# Designing a minibinder against probable prefoldin subunit 6

An exposed strand poses a double chemical problem: its backbone offers hydrogen bonds that demand precise alignment, while its greasy and charged side chains need different kinds of neighbours. The site on probable prefoldin subunit 6 from Spirurina combines such a strand with a turn and adjacent helices.

Target sequence: MIMNNFVDRERNMVNRQQLEGQLTENNLVKTELDLLDDDATVYKLIGPVLVKQDLTEARQNVDKRIDYINTEIKRLEETMADAVKKQEEQKELLIKMQNSMKEMMSSTHK

Starting binder, 94 residues: DEAKEILELALKALEDVDSPAARKIKDALKEALKAVENGEEVAVEMLIIMRKVEDDDGKGPGMVISFFLFDDDDDDDDDDALPIDSVRAEVDLN

In silico complex, binder last:
């Protein structure tokens, strides 16, 4: 159980770092798009299909992707917070059990 | 036709670029070009941003092409989590 919580925490930290990297890259896309003039051309390549994108649509698409990533980071942070809370509860229970055993052993001798 | 010409221009622009990100983007462009020619399906998602740059020396117009590769994996394993690779290349329009 303790080892399992450690592995889950490490996995969540790696996932968060990956999501933050994606957020950084998408912010770079947003910055590049915000610098473009009307003469710029944006294409979206989806498989074998190349679609010329309106600049407004390209900006909206990157904003949606950024919103998605932020939502996933928020979900991951909530999962990590819940895991910490559960770990604290288990720790408190273990301490209570240890104290109860100490009390019983002291009472038994006398 | 038009898609093929743009993909060929993009590959030419990356010809002189040698980095891990550039190799991934070249591979994705080659797969997309094959798919355009052969009607195959490929899982590629990329933004290609072409913008003009002014030449301070008056040597003629240039173009900067920026590539943003997105990993759109249908397997649903984990791969919206993969980093986006990016590369910028310059092309002379002479």

The binder's first strand pairs with target Thr41, Tyr43 and Leu45. Its helices cover target Leu45, Pro48 and Leu50, and its other strands meet the target's helices.

All structures and binding outcomes here are computed, with no experiment behind them. Each round mutates the running best, initially the starting binder, and only improvements are carried forward. Residues belong to the binder unless marked as the target's.

## Round 1: Leu82Arg

What does a positive charge do at this loop position?

Prediction: Binding is essentially unchanged. Leucine and arginine both merely graze target Gln22, so little seems to be at stake.

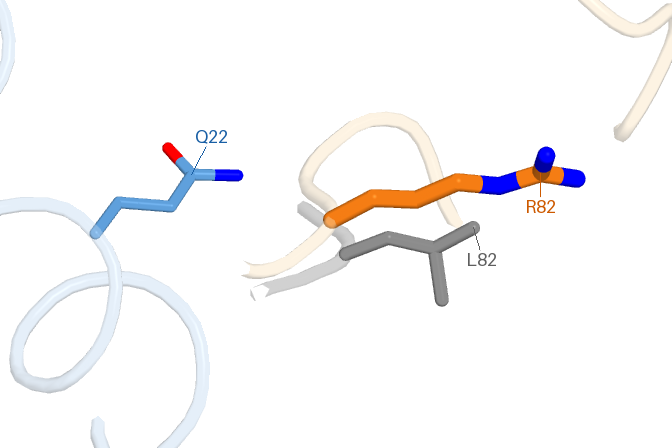
Leu82Arg beside target Gln22, with the old side chain gray, the new one orange and target residues blue. The close-ups each come from a single predicted structure, whose polar contacts are dashed; a bond that most other predictions lack is treated as absent in the text.

## Round 2: Ile6Tyr, Leu47Val, Met50Tyr

How do two tyrosines and a shorter strand residue fare?

Prediction: The design scores far below the running best. Ile6 and Met50 both lay against target Tyr43, and Leu47 against target Val42 and Lys44. Crowding is possible, but no reliable binding arrangement emerges to show the cause.

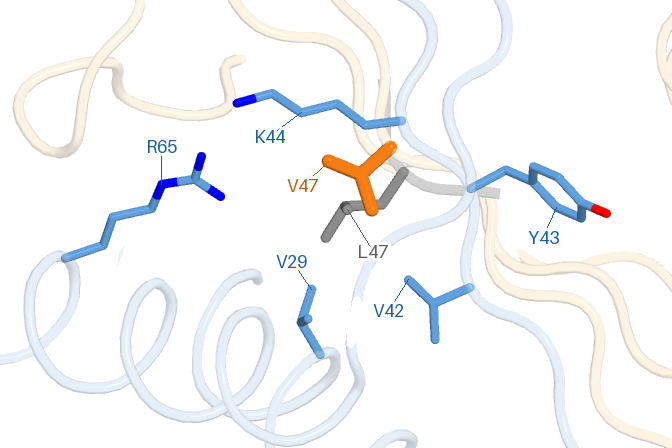
Leu47Val with target Val42, Tyr43 and Lys44.

## Round 3: Glu2Ile, Leu47Gln, Met50Tyr

What if Tyr50 comes with Ile2 and Gln47?

Prediction: The modelled interaction gets weaker. Gln47 hydrogen-bonds to target Gln53 but gives up leucine's packing against target Lys44, perhaps a poor trade. Tyr50 preserves methionine's contacts, and position 2 loses only a glancing one.

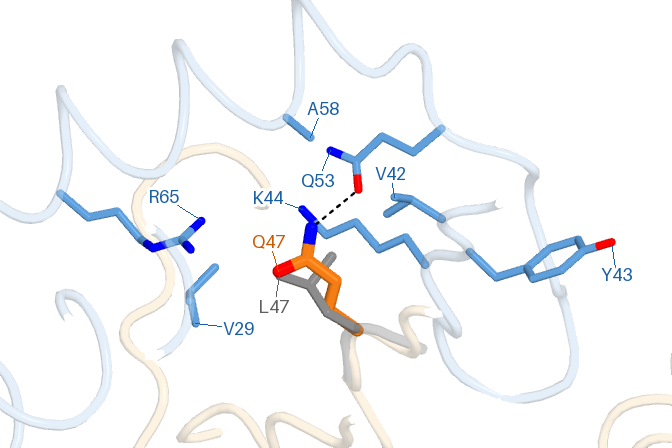
Leu47Gln with target Val42, Lys44 and Gln53.

## Round 4: Lys52Pro

What happens with proline late in the first strand?

Prediction: Binding is improved, and this becomes the running best. Lysine had no stable contact, whereas proline rests against target Asp39. Elsewhere, Ile84 gains a backbone hydrogen bond to target Glu25, and Ile49 leaves target Leu33. Proline's ring may hold the backbone in a suitable shape.

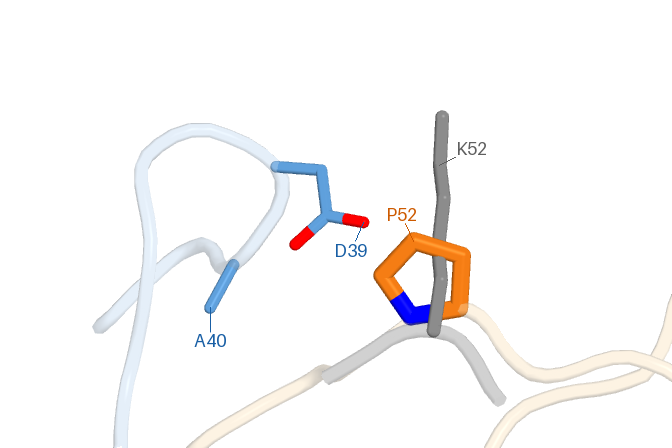
Lys52Pro with target Asp39 and Ala40.

## Round 5: Ala81Pro

How does proline behave in the long loop?

Prediction: The design scores about level. Alanine's backbone hydrogen bond to target Gln22 disappears, as does its packing against target Tyr68 and Ile69. The contacts do not explain why this costs so little.

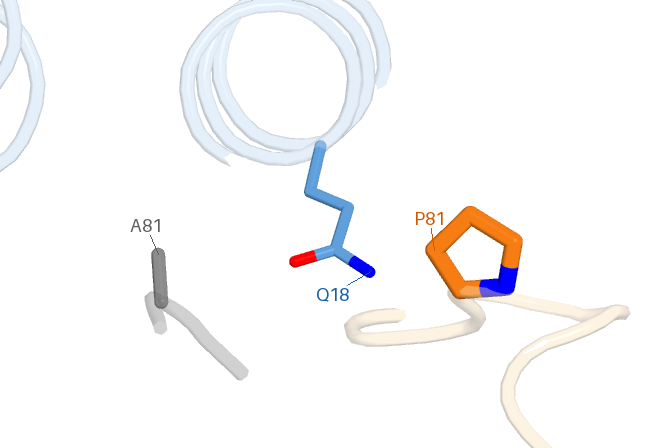
Ala81Pro near target Gln18, with the old binder overlaid on the new pose.

## Round 6: Glu45Ala, Leu47Met, Arg88Asn

What follows from removing two charges and placing methionine at 47?

Prediction: Binding is reduced. Salt bridges from Glu45 to target Lys44 and from Arg88 to target Glu32 vanish. Met47 keeps target Val42 but loses target Lys44. Any of these losses could contribute.

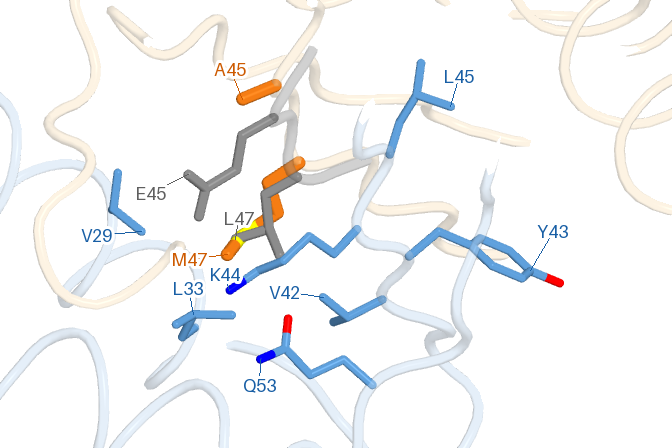
Leu47Met and Glu45Ala with target Val42, Lys44 and Leu45.

## Round 7: Ile49Tyr

How does an aromatic ring compare with isoleucine on the pairing strand?

Prediction: Binding is sharply reduced. Isoleucine nestled against target Leu36 and Val42, and with tyrosine the binder cannot be placed reliably. The hydroxyl-bearing ring is probably too bulky or polar for this greasy patch.

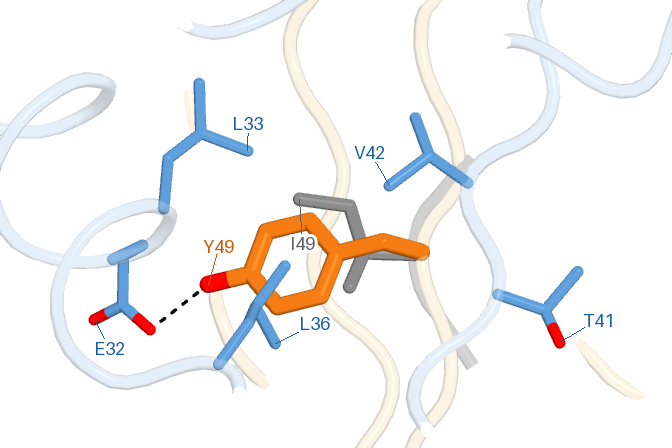
Ile49Tyr with target Leu33, Leu36 and Val42.

## Round 8: Ala32Lys, Met50Glu, Phe68Leu

What comes of adding two charges and removing a ring?

Prediction: The modelled interaction gets much weaker, leaving no dependable complex. Ala32 touched target Leu45, Met50 target Tyr43, and Phe68 target Val29 and Glu32. Disturbed nonpolar packing is plausible, though no single mutation can be blamed.

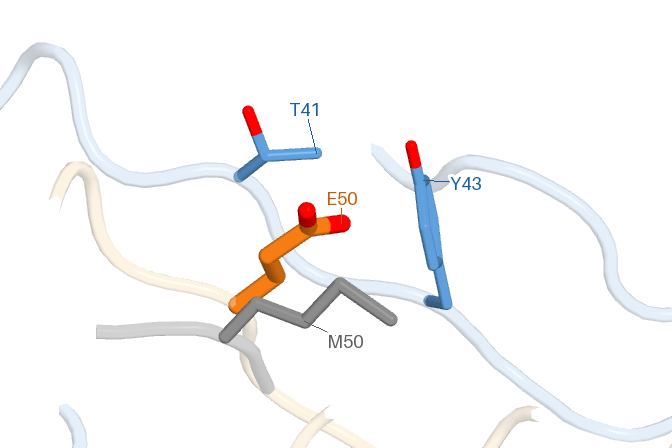
Met50Glu with target Thr41 and Tyr43.

## Round 9: Phe70Tyr, Asp79His, Leu82Arg

What comes of adding a hydroxyl and making the loop less acidic?

Prediction: The modelled interaction gets stronger, and all three mutations join the running best. His79 meets target Tyr68, where aspartate had no lasting contact. Tyr70 keeps phenylalanine's packing against target Arg65, and Ile49 regains target Leu33. Arg82 sits near target Arg65, a potential repulsion. Since Leu82Arg alone was neutral earlier, the other two may matter more.

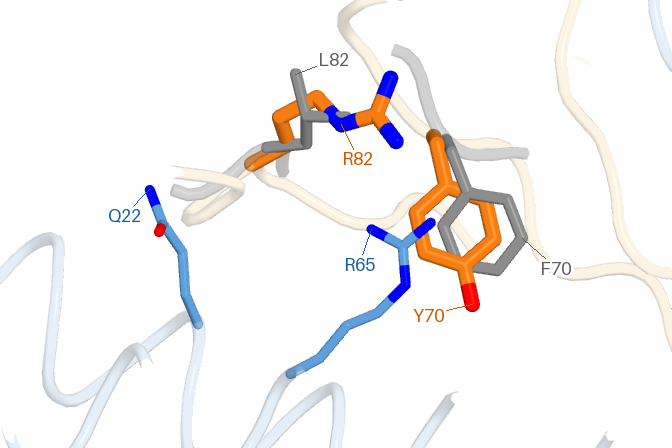
Leu82Arg and Phe70Tyr with target Gln22 and Arg65.

## Round 10: Met46Gln

Can a similarly sized amide stand in for methionine?

Prediction: The design falls far below the running best. Met46 paired its backbone with target Leu45 and packed against it, while the mutant has no trustworthy pose. Glutamine offers the same backbone, which suggests that side-chain polarity is the problem.

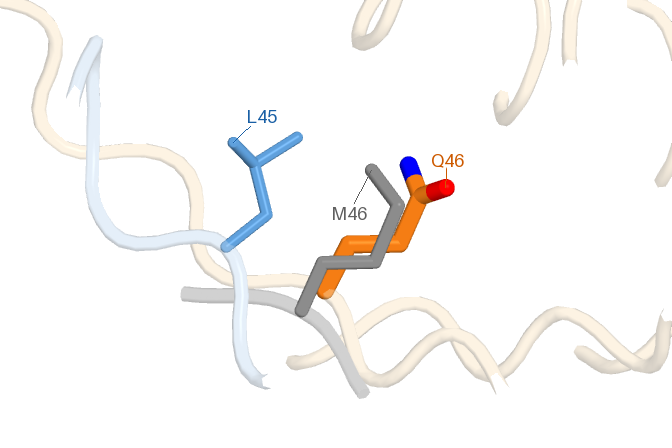
Met46Gln with target Leu45.

## Round 11: Val42Ala

Does trimming this loop residue matter?

Prediction: Binding stays about the same. Alanine still lies against target Gly47, so valine's extra methyl groups appear dispensable.

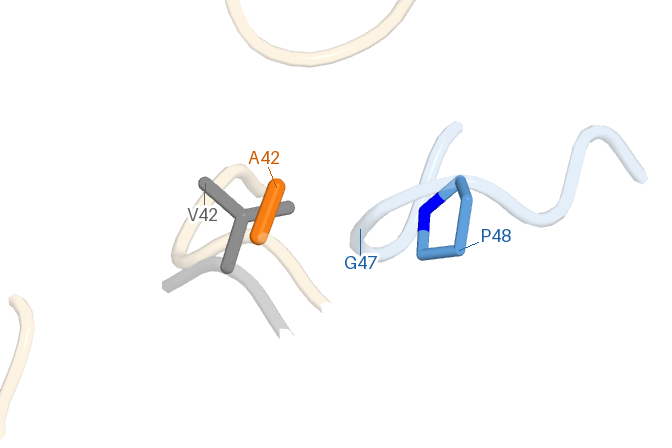
Val42Ala with target Gly47 and Pro48.

## Round 12: Asp76Glu

Does lengthening a loop acid matter?

Prediction: The modelled interaction holds steady. Neither residue makes a persistent target contact, and the charge is conserved.

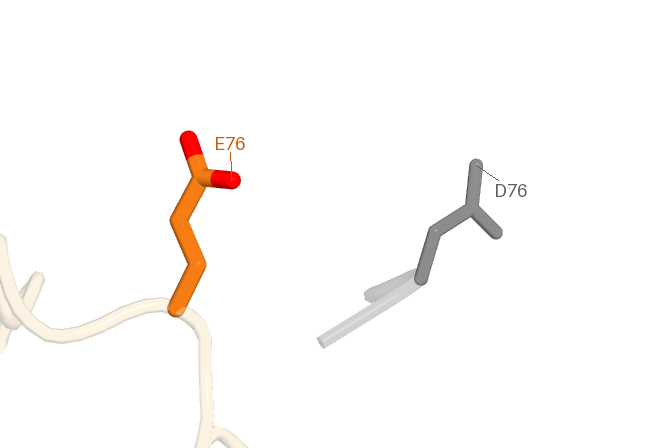
Asp76Glu, with the old binder overlaid on the new pose and no target residue close enough to draw.

## Round 13: Leu29Phe, Leu47Tyr, Asp78Gln

How do two aromatic rings and an amide fare?

Prediction: Binding is greatly reduced, with no credible pose. Leu29 and Asp78 only brushed the target, whereas Leu47 sat against target Val42 and Lys44. That makes Tyr47 a suspect, although Phe29 could also disturb the binder's fold.

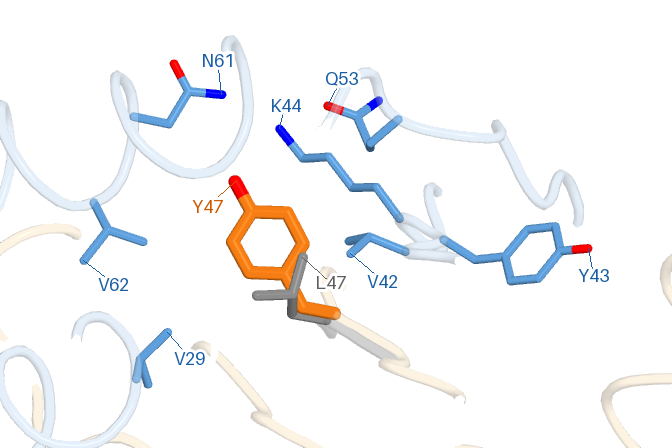
Leu47Tyr with target Val42, Lys44 and Gln53.

## Round 14: Ala32Arg

What does a long, charged side chain do on the second helix?

Prediction: The design roughly ties the running best. Arginine retains contact with target Leu45 and adds packing against target Pro48 and a hydrogen bond to its backbone. However, Leu7 loses target Leu45 and Val36 loses target Pro48, possibly cancelling the gain. Positive charge here therefore seems insufficient to explain round 8.

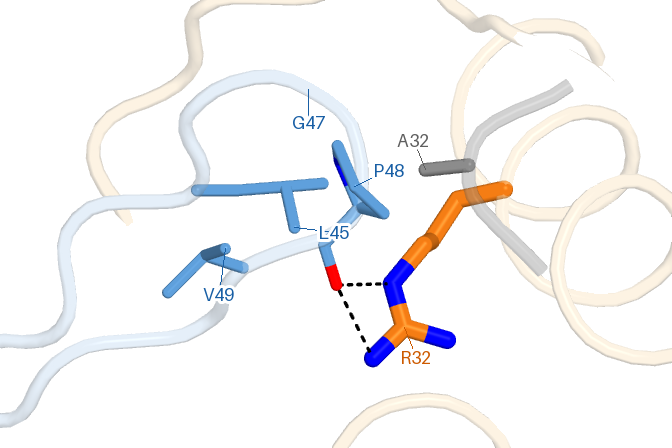
Ala32Arg with target Leu45 and Pro48.

## Round 15: Ala35Arg

And the same substitution one helical turn along?

Prediction: The modelled interaction gets far weaker. Arginine touches target Pro48 as alanine did, but Val44 loses target Leu45 and Ala81 loses target Tyr68. The added bulk may shift the binder's seating.

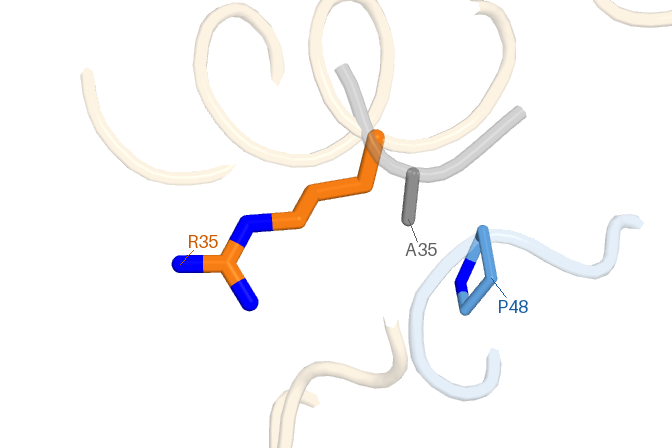
Ala35Arg with target Pro48.

## Round 16: Ile6Val, Pro52Lys, Ile84Leu

What if Lys52 returns alongside two conservative swaps?

Prediction: The design scores below the running best. Val6 keeps isoleucine's contacts, but Lys52 scarcely reaches target Asp39. Leu84 loses the backbone hydrogen bond to target Glu25 and close packing against target Glu25 and Asn26. Both losses undo gains from round 4.

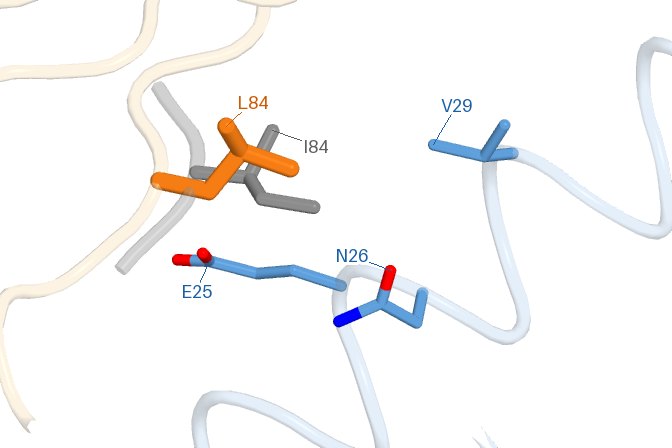
Ile84Leu with target Glu25, Asn26 and Val29.

## Round 17: Leu29Ser, Asp75Glu, Arg82Lys

How does a helix serine fare with two charge-preserving swaps?

Prediction: Binding drops steeply. None of the replaced residues packed firmly against the target, yet Ala32 and Val44 both lose target Leu45. Leu29 may support the helix's position, but its effect is not isolated.

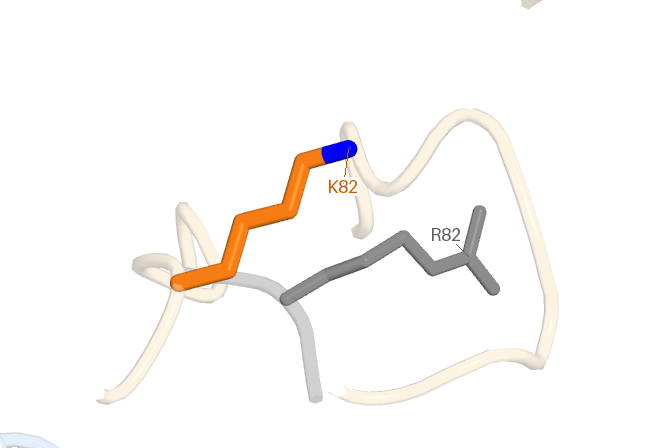
Arg82Lys, with the old binder overlaid on the new pose and no target residue within drawing range.

## Round 18: Leu7Phe, Val42Glu, Pro52Asn

What do a ring, an acid and an amide do together?

Prediction: The design scores far lower. Phe7 still meets target Leu45, but Glu42 only skims target Gly47 and Pro48, and Asn52 hardly touches target Asp39. Looser packing at both ends of the pairing strand may be responsible.

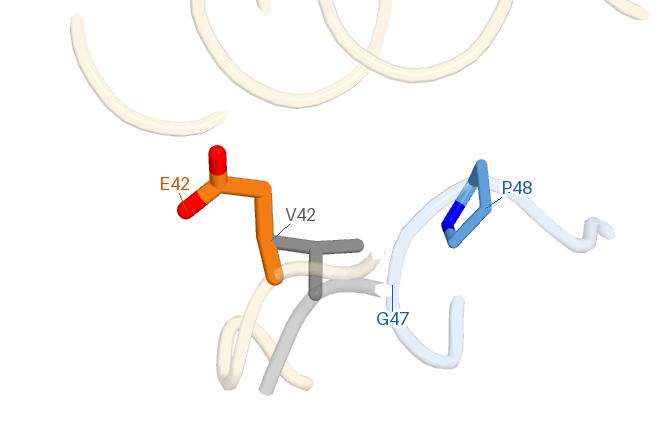
Val42Glu with target Gly47 and Pro48.

## Round 19: Leu29Val, Val36Ile, Arg88Tyr

What if two aliphatic swaps accompany tyrosine at 88?

Prediction: Binding is about unchanged. Val29 loses a faint contact with target Leu45, and Ile36 stays against target Pro48. The salt bridge from Arg88 to target Glu32 disappears, but Arg51 forms one instead, perhaps compensating.

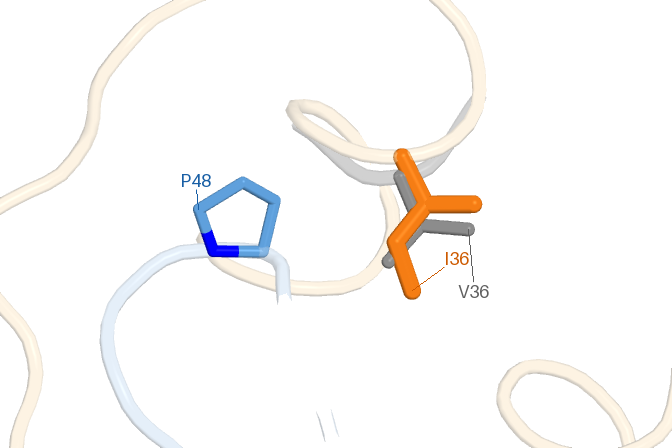
Val36Ile with target Pro48.

## The overall best design

The round 9 design carries Lys52Pro, Phe70Tyr, Asp79His and Leu82Arg. It scores above the start, and its interface is predicted with moderate confidence.

Final sequence: DEAKEILELALKALEDVDSPAARKIKDALKEALKAVENGEEVAVEMLIIMRPVEDDDGKGPGMVISFFLYDDDDDDDDHDARPIDSVRAEVDLN

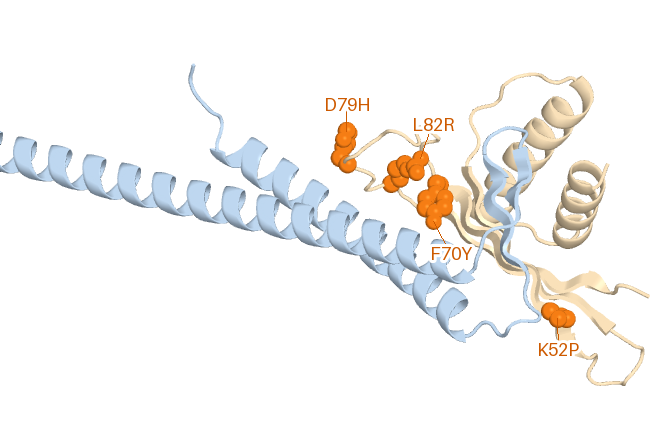
The final complex, with the target pale blue, the binder pale orange and side chains that differ from the start as orange spheres.

## What this target wants

The predictions favor a strand whose residues 46, 48 and 50 pair with the target's backbone. Single mutations support nonpolar Met46 against target Leu45, compact Ile49 against target Leu36 and Val42, small Ala35 beside target Pro48, and Pro52 at target Asp39.

Evidence from combined mutations is less certain. It favors Leu47 and acidic Glu45 around target Lys44, Ile84 at target Glu25, a positive partner for target Glu32, and Tyr70, His79 and Arg82 as a set near target Arg65 and Tyr68.

The predictions argue against polarity at 46, a large ring at 49, bulk at 35 and removing Pro52. They tolerate Ala32Arg, Val42Ala and Asp76Glu without rewarding them.